Target, an SH2 domain-containing protein from Rotaria (possibly one domain of it): MVMEGFNIDYLGNWNAMNSHDVYKEKWFHGKISRDEAELLLHHSGDFLVRESAKIPGQFILSGRYKDQYKHLLLVDPEGIIRTKDYEFDSIQHLISYHKSGNIPIVSADSELLLQTPVLRSK

Starting binder, a nanobody: EVQLVESGGGLVQPGGSLRLSCAASGRTSSIVLMGWFRQAPGQEREFVALIIWRGNRTDYSDSAKGRFTISRDNAKNTVYLQMNSLKPEDTGVYFCAAELFGSDTDFYWGQGTQVTVSS

The target site ran from basic R34 and K54, across a strand bearing H71, L72 and L73, to a loop spanning L74 to K84. The binder's CDR3 lay along that strand, with acidic side chains facing the basic residues and F101 against the loop. CDR1 and CDR2 covered target I55, P56 and P77 to G79.

Numbering is sequential along each chain, not an antibody scheme, and residues below are the binder's unless labelled as the target's. All structures and binding effects here were computed, not measured. The starting binder served as the first reference.

## Design 1

Predicted binding under G102->L + T105->A was improved. L102 traded glycine's backbone hydrogen bond with target A108 for one with target L73, and rested against target T83 and K84. A105 lost threonine's hydrogen bond to target R34 but kept its backbone pairing with target H71. Better strand pairing and leucine packing may have outweighed the loss, though neither mutation was isolated. This became the reference.

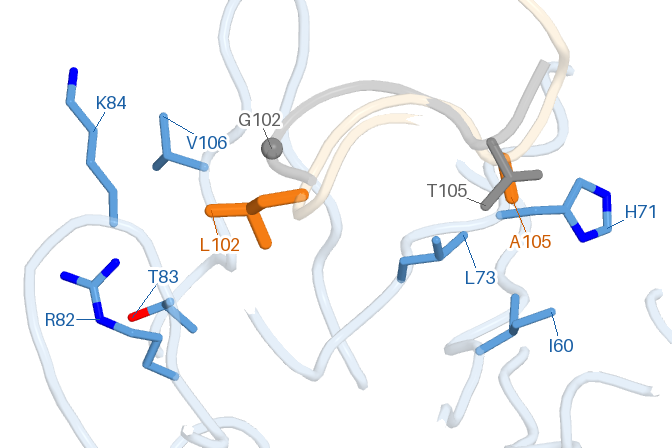
G102->L + T105->A near target H71, L73, T83 and K84, with old side chains gray, new ones orange and target residues blue. Here and below, any dashes link polar atoms that lie close in one sampled model; some don't hold up in repeat predictions, and the text doesn't count them.

## Design 2

R57->I + S103->Q made modelled binding essentially no different. I57 gave up arginine's contact with target P56, while Q103, like serine, only grazed the target. Both positions seemed peripheral, and the reference stood.

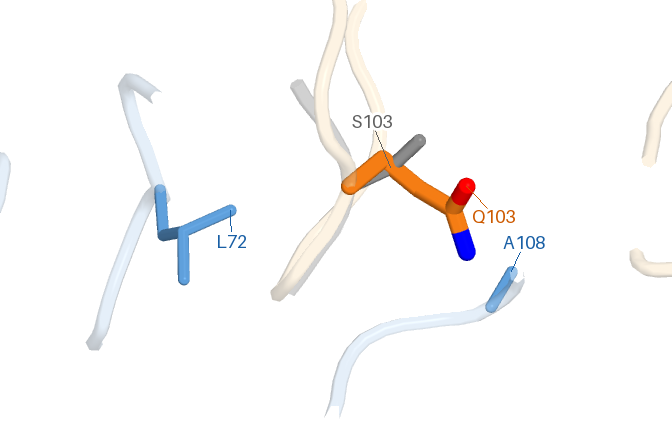
S103->Q beside target L72 and A108.

## Design 3

Checked in silico, S30->D + E99->L + F101->W + A105->G looked like a downgrade. W101 hydrogen-bonded to the target R82 backbone, but L99 lost the salt bridge to target K54, and G105 lost packing against target H71. The binder shifted, drawing V32 and I52 off target I55. No single mutation could be blamed.

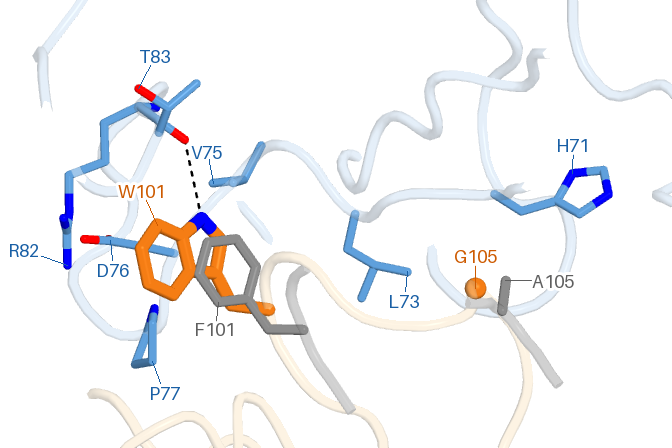
F101->W + A105->G with target H71, P77 and R82.

## Design 4

Taken together, R57->F + L102->Y + S103->I + D106->E appeared to disfavor predicted binding strongly. The binder could not be placed reliably, so no new contacts explained the result. Tyrosine may have been too bulky where leucine had met target T83 and K84.

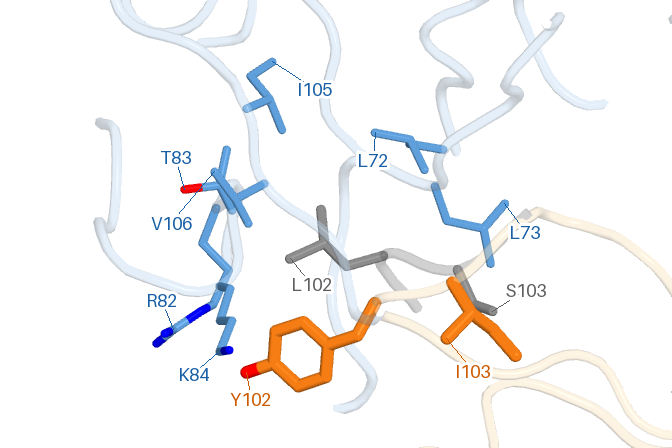
L102->Y + S103->I with target L72, L73, T83 and K84.

## Design 5

Computed binding under L100->D + D106->I was severely impaired. The original residues had only brushed target L73 and R34, respectively, and no dependable pose emerged. Putting a charge beside a hydrophobic residue and removing one near arginine were both plausible costs.

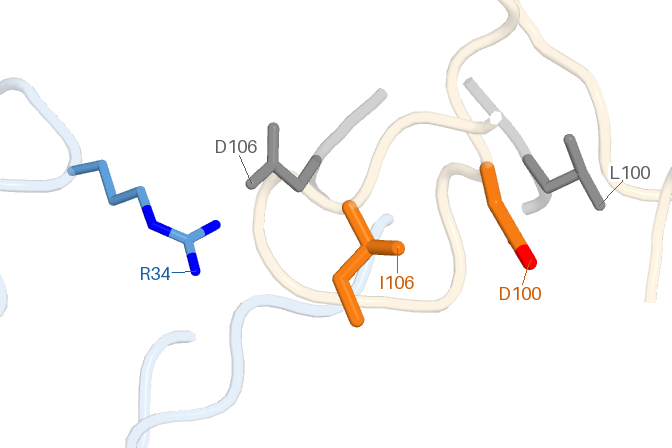
L100->D + D106->I laid onto the earlier design's pose, with target R34.

## Design 6

R57->K + S103->D left expected binding about the same. K57 lost the contact with target P56, and D103 brought a negative charge near target D109. Any repulsion was apparently tolerable at this edge of the interface. Neither mutation was kept.

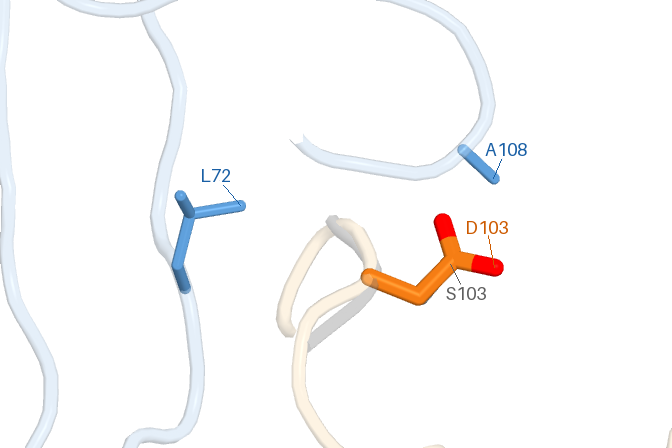
S103->D beside target L72 and A108.

## Design 7

In silico, S29->L + F101->Y looked like a downgrade. Position 29 still skimmed target P77. Y101 gained a hydrogen bond to the target R82 backbone but lost phenylalanine's packing against target P77, while V32 left target I55 and L102 left target K84. The new bond perhaps failed to repay that lost packing.

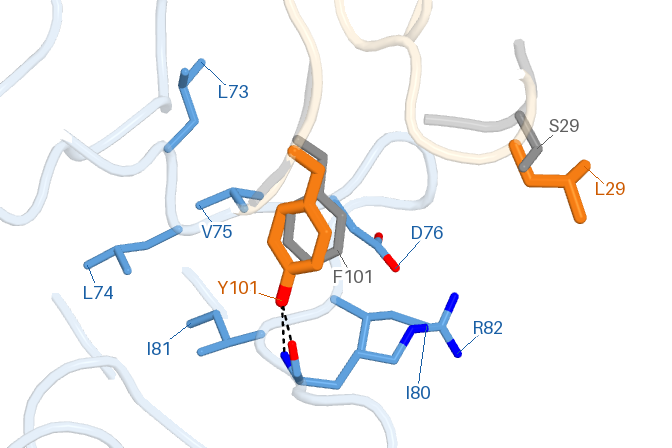
S29->L + F101->Y with target L73 to D76 and R82.

## Design 8

Taken on its own, V32->I appeared to disfavor modelled binding. Isoleucine kept valine's contacts with target I55 and P77 and also reached target L73 and D76, but F107 came off target K54. The extra bulk may have disturbed how the binder sat, despite the added contacts.

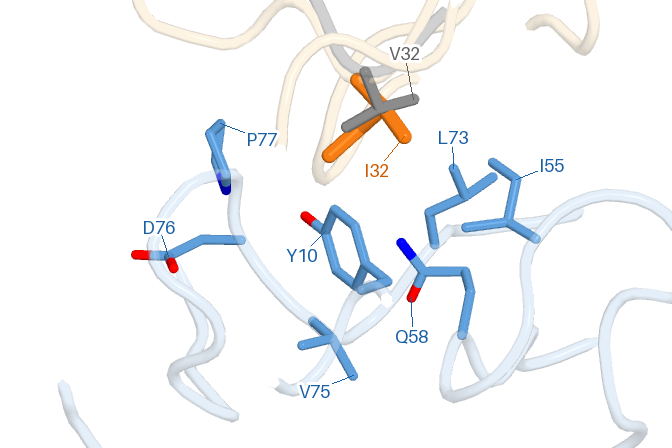
V32->I among target I55, L73, D76 and P77.

## Design 9

Predicted binding under E99->A + F101->L + D104->E + D106->Y was greatly impaired. Positions 99 and 104 lost their salt bridges to target K54 and R34, and L101 no longer reached target P77. The pose moved, taking V32, L33 and I52 off target I55. Simultaneous loss of charge pairing and hydrophobic cover was a likely cause.

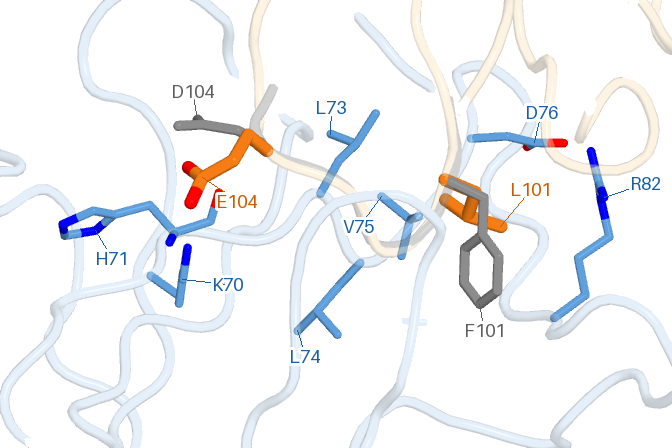
F101->L + D104->E near target K70, L73 and R82, with the old binder laid onto the new pose.

## Design 10

R54->P made no clear difference to computed binding. Arginine's hydrogen bond to the target E78 backbone disappeared, while P54 and W53 settled against target P77. The exchange seemed even, and the reference stayed.

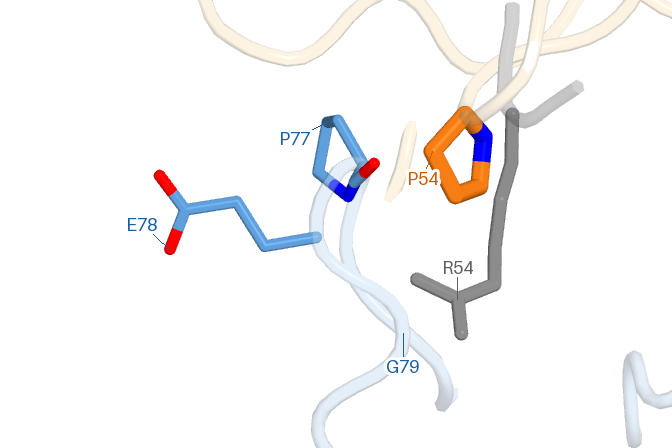
R54->P beside target P77, E78 and G79.

## Design 11

Checked in silico, L33->F + R57->E + S103->T + D106->S looked like a major downgrade. F33 still met target I55, but V32 left it, and E57 lost target P56. S106 removed a negative charge near target R34. These modest changes did not readily explain so large a drop.

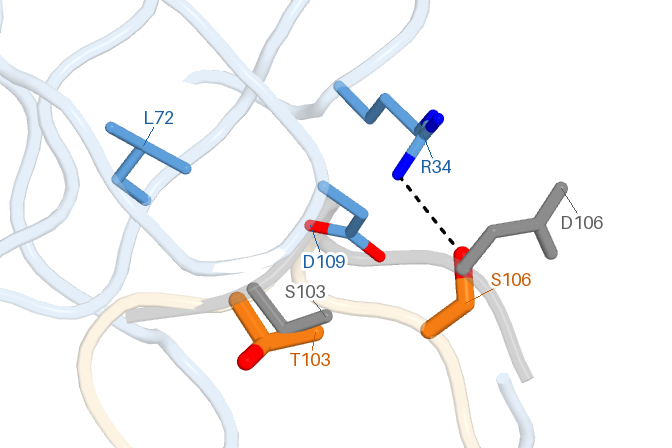
S103->T + D106->S with target R34, L72 and D109.

## Design 12

As a pair, R57->I + D106->E appeared to favor predicted binding. I57 lost target P56, and E106, like aspartate, scarcely reached target R34. D104 switched its salt bridge from target R34 to target K70, F101 gained target L73, and R54 and A105 lost hydrogen bonds. R57->I had featured in neutral design 2, hinting that glutamate helped, but the contacts gave no clear reason. This became the reference.

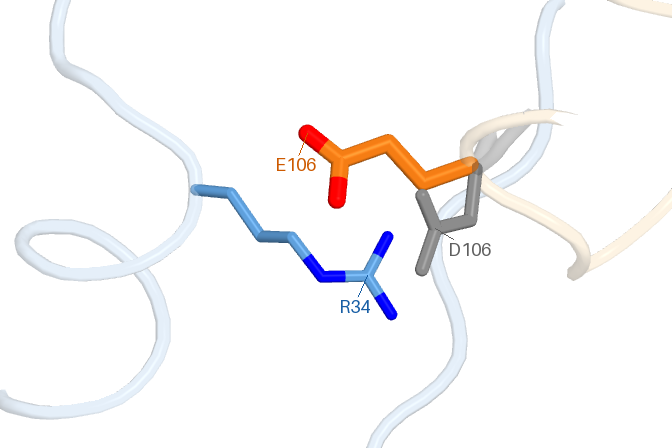
D106->E beside target R34.

## Design 13

Modelled binding under R27->D + R54->N + L100->Q + D104->G was sharply impaired. G104 lost aspartate's salt bridge to target K70 and hydrogen bond to the target H71 backbone, and N54 left target G79. Positions 27 and 100 had been marginal contacts, so replacing an anchoring acid with flexible glycine was the leading, unproven explanation.

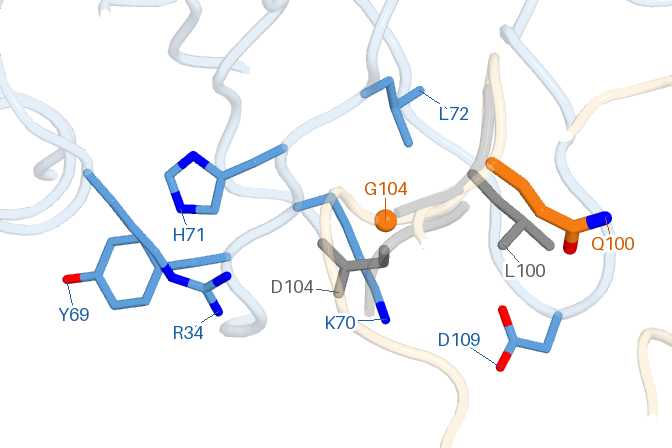
L100->Q + D104->G with target R34, K70 and H71.

## Design 14

E99->M made expected binding weaker. Glutamate had paired with target K54 and leaned on target L73, whereas methionine hardly touched the target. Although D104 returned to target R34, leaving the lysine without an acidic partner probably carried a cost.

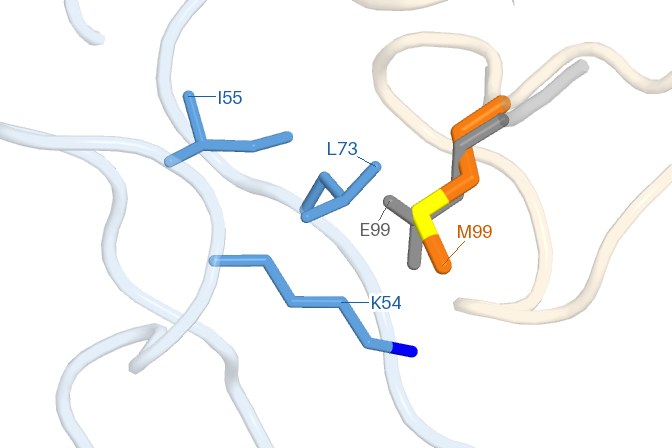
E99->M near target K54, I55 and L73.

## Design 15

In silico, W53->Y + R54->P looked like a downgrade. Position 54 moved from target G79 to target P77, which Y53 only grazed, and F101 lost target L73. In design 10, tryptophan had packed on target P77 alongside proline, so the smaller ring may have been a poorer companion.

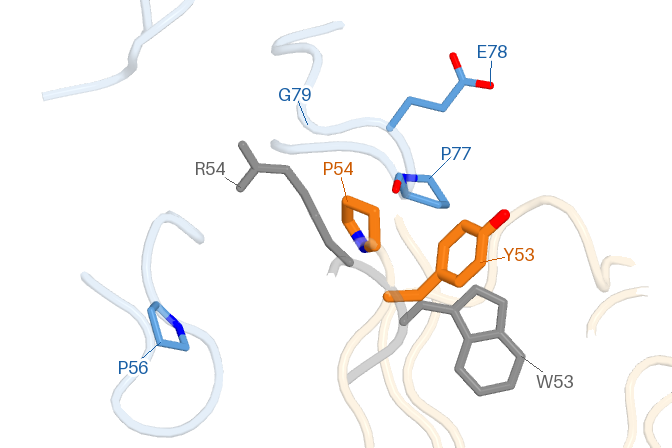
W53->Y + R54->P near target P56, P77 and G79.

## Design 16

Taken together, I31->L + V32->Y + W53->Y + F101->D appeared to disfavor computed binding heavily. No trustworthy pose remained. Aspartate was probably a poor substitute for a ring lying against target L73 to P77, including acidic D76, and Y32 may have crowded valine's space.

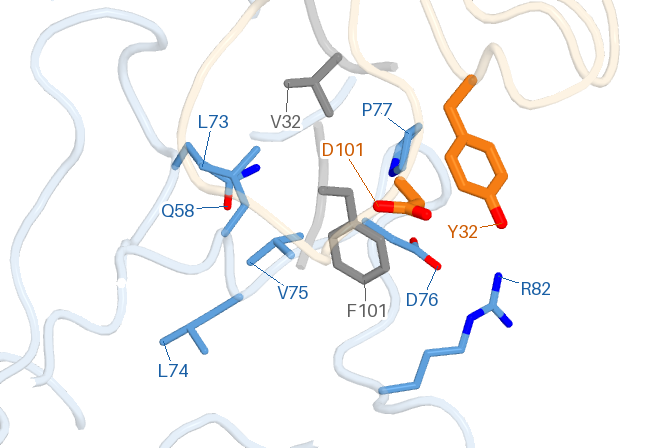
V32->Y + F101->D with target L73, D76, P77 and R82.

## Design 17

Predicted binding under L33->A + M34->A + R54->P + F101->W was improved. W101 gave up target L73 but reached target T83 and bonded to the target R82 backbone, retaining target P77 as tyrosine had not. P54 and W53 also closed on that proline. A33 still touched target I55, position 34 stayed out of contact, and D104 returned to target R34. Fuller coverage of the target loop plausibly helped, though design 3 showed that tryptophan was no guarantee. All four mutations entered the reference.

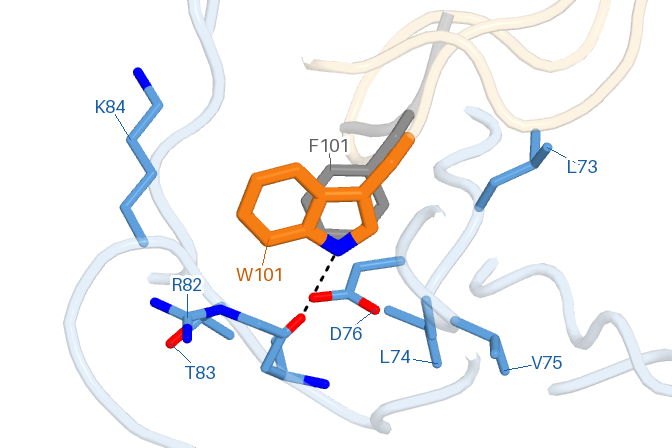
F101->W against target L74 to D76, R82 and T83.

## Design 18

E99->A made modelled binding stronger. Alanine surrendered the salt bridge to target K54, but E106 took it over, and F107 gained contact with target I55. No such handover had appeared with L99 or M99, or in design 9, where A99 came with Y106. A small residue here may therefore help when another acid can reach the lysine. This became the reference.

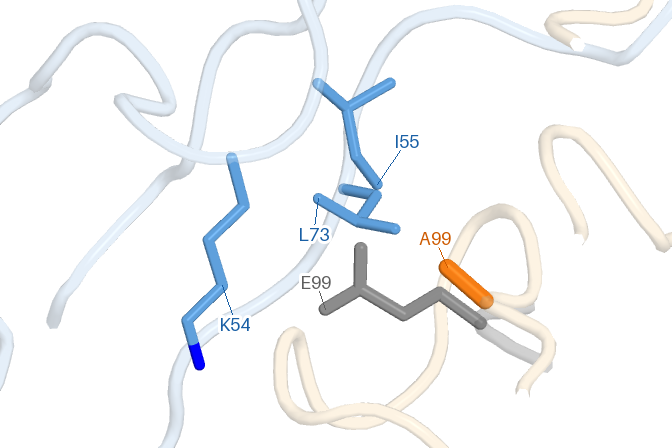
E99->A near target K54, I55 and L73.

## The resulting binder

Design 18 was the best overall, predicted to bind far better than the start. It carried L33->A + M34->A + R54->P + R57->I + E99->A + F101->W + G102->L + T105->A + D106->E.

Its sequence: EVQLVESGGGLVQPGGSLRLSCAASGRTSSIVAAGWFRQAPGQEREFVALIIWPGNITDYSDSAKGRFTISRDNAKNTVYLQMNSLKPEDTGVYFCAAALWLSDAEFYWGQGTQVTVSS

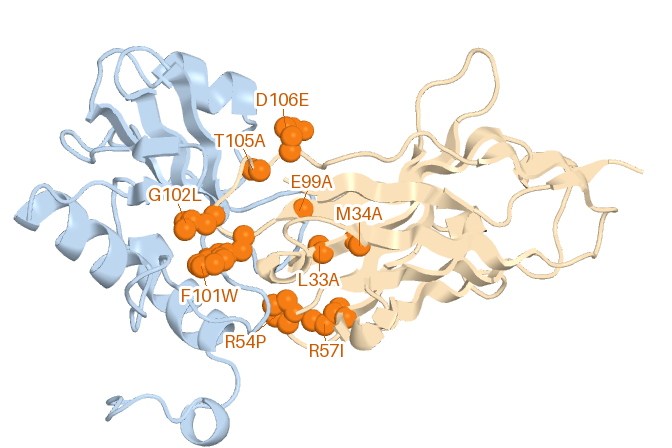
The final complex, with the target pale blue, the binder pale orange and side chains changed from the start as orange spheres.

## What this target wanted

The predictions favored a CDR3 whose backbone paired with target L73 and H71 through L102 and A105, with a large aromatic residue, W101, against the target loop. They favored acids at 104 and 106 for target R34 and K54, and alanine at 99 once E106 could serve the lysine. Compact V32 and A33, together with I52, W53, P54 and F107, supplied nonpolar cover for target I55 and P77. Positions 57 and 103 tolerated some variation.

The predictions disfavored extra bulk at 32 and leaving target K54 unpaired. Designs with leucine, tyrosine or aspartate at 101, tyrosine at 53, a polar residue at 100, or no acid at either 104 or 106 also fared worse, although each of those mutations came with others.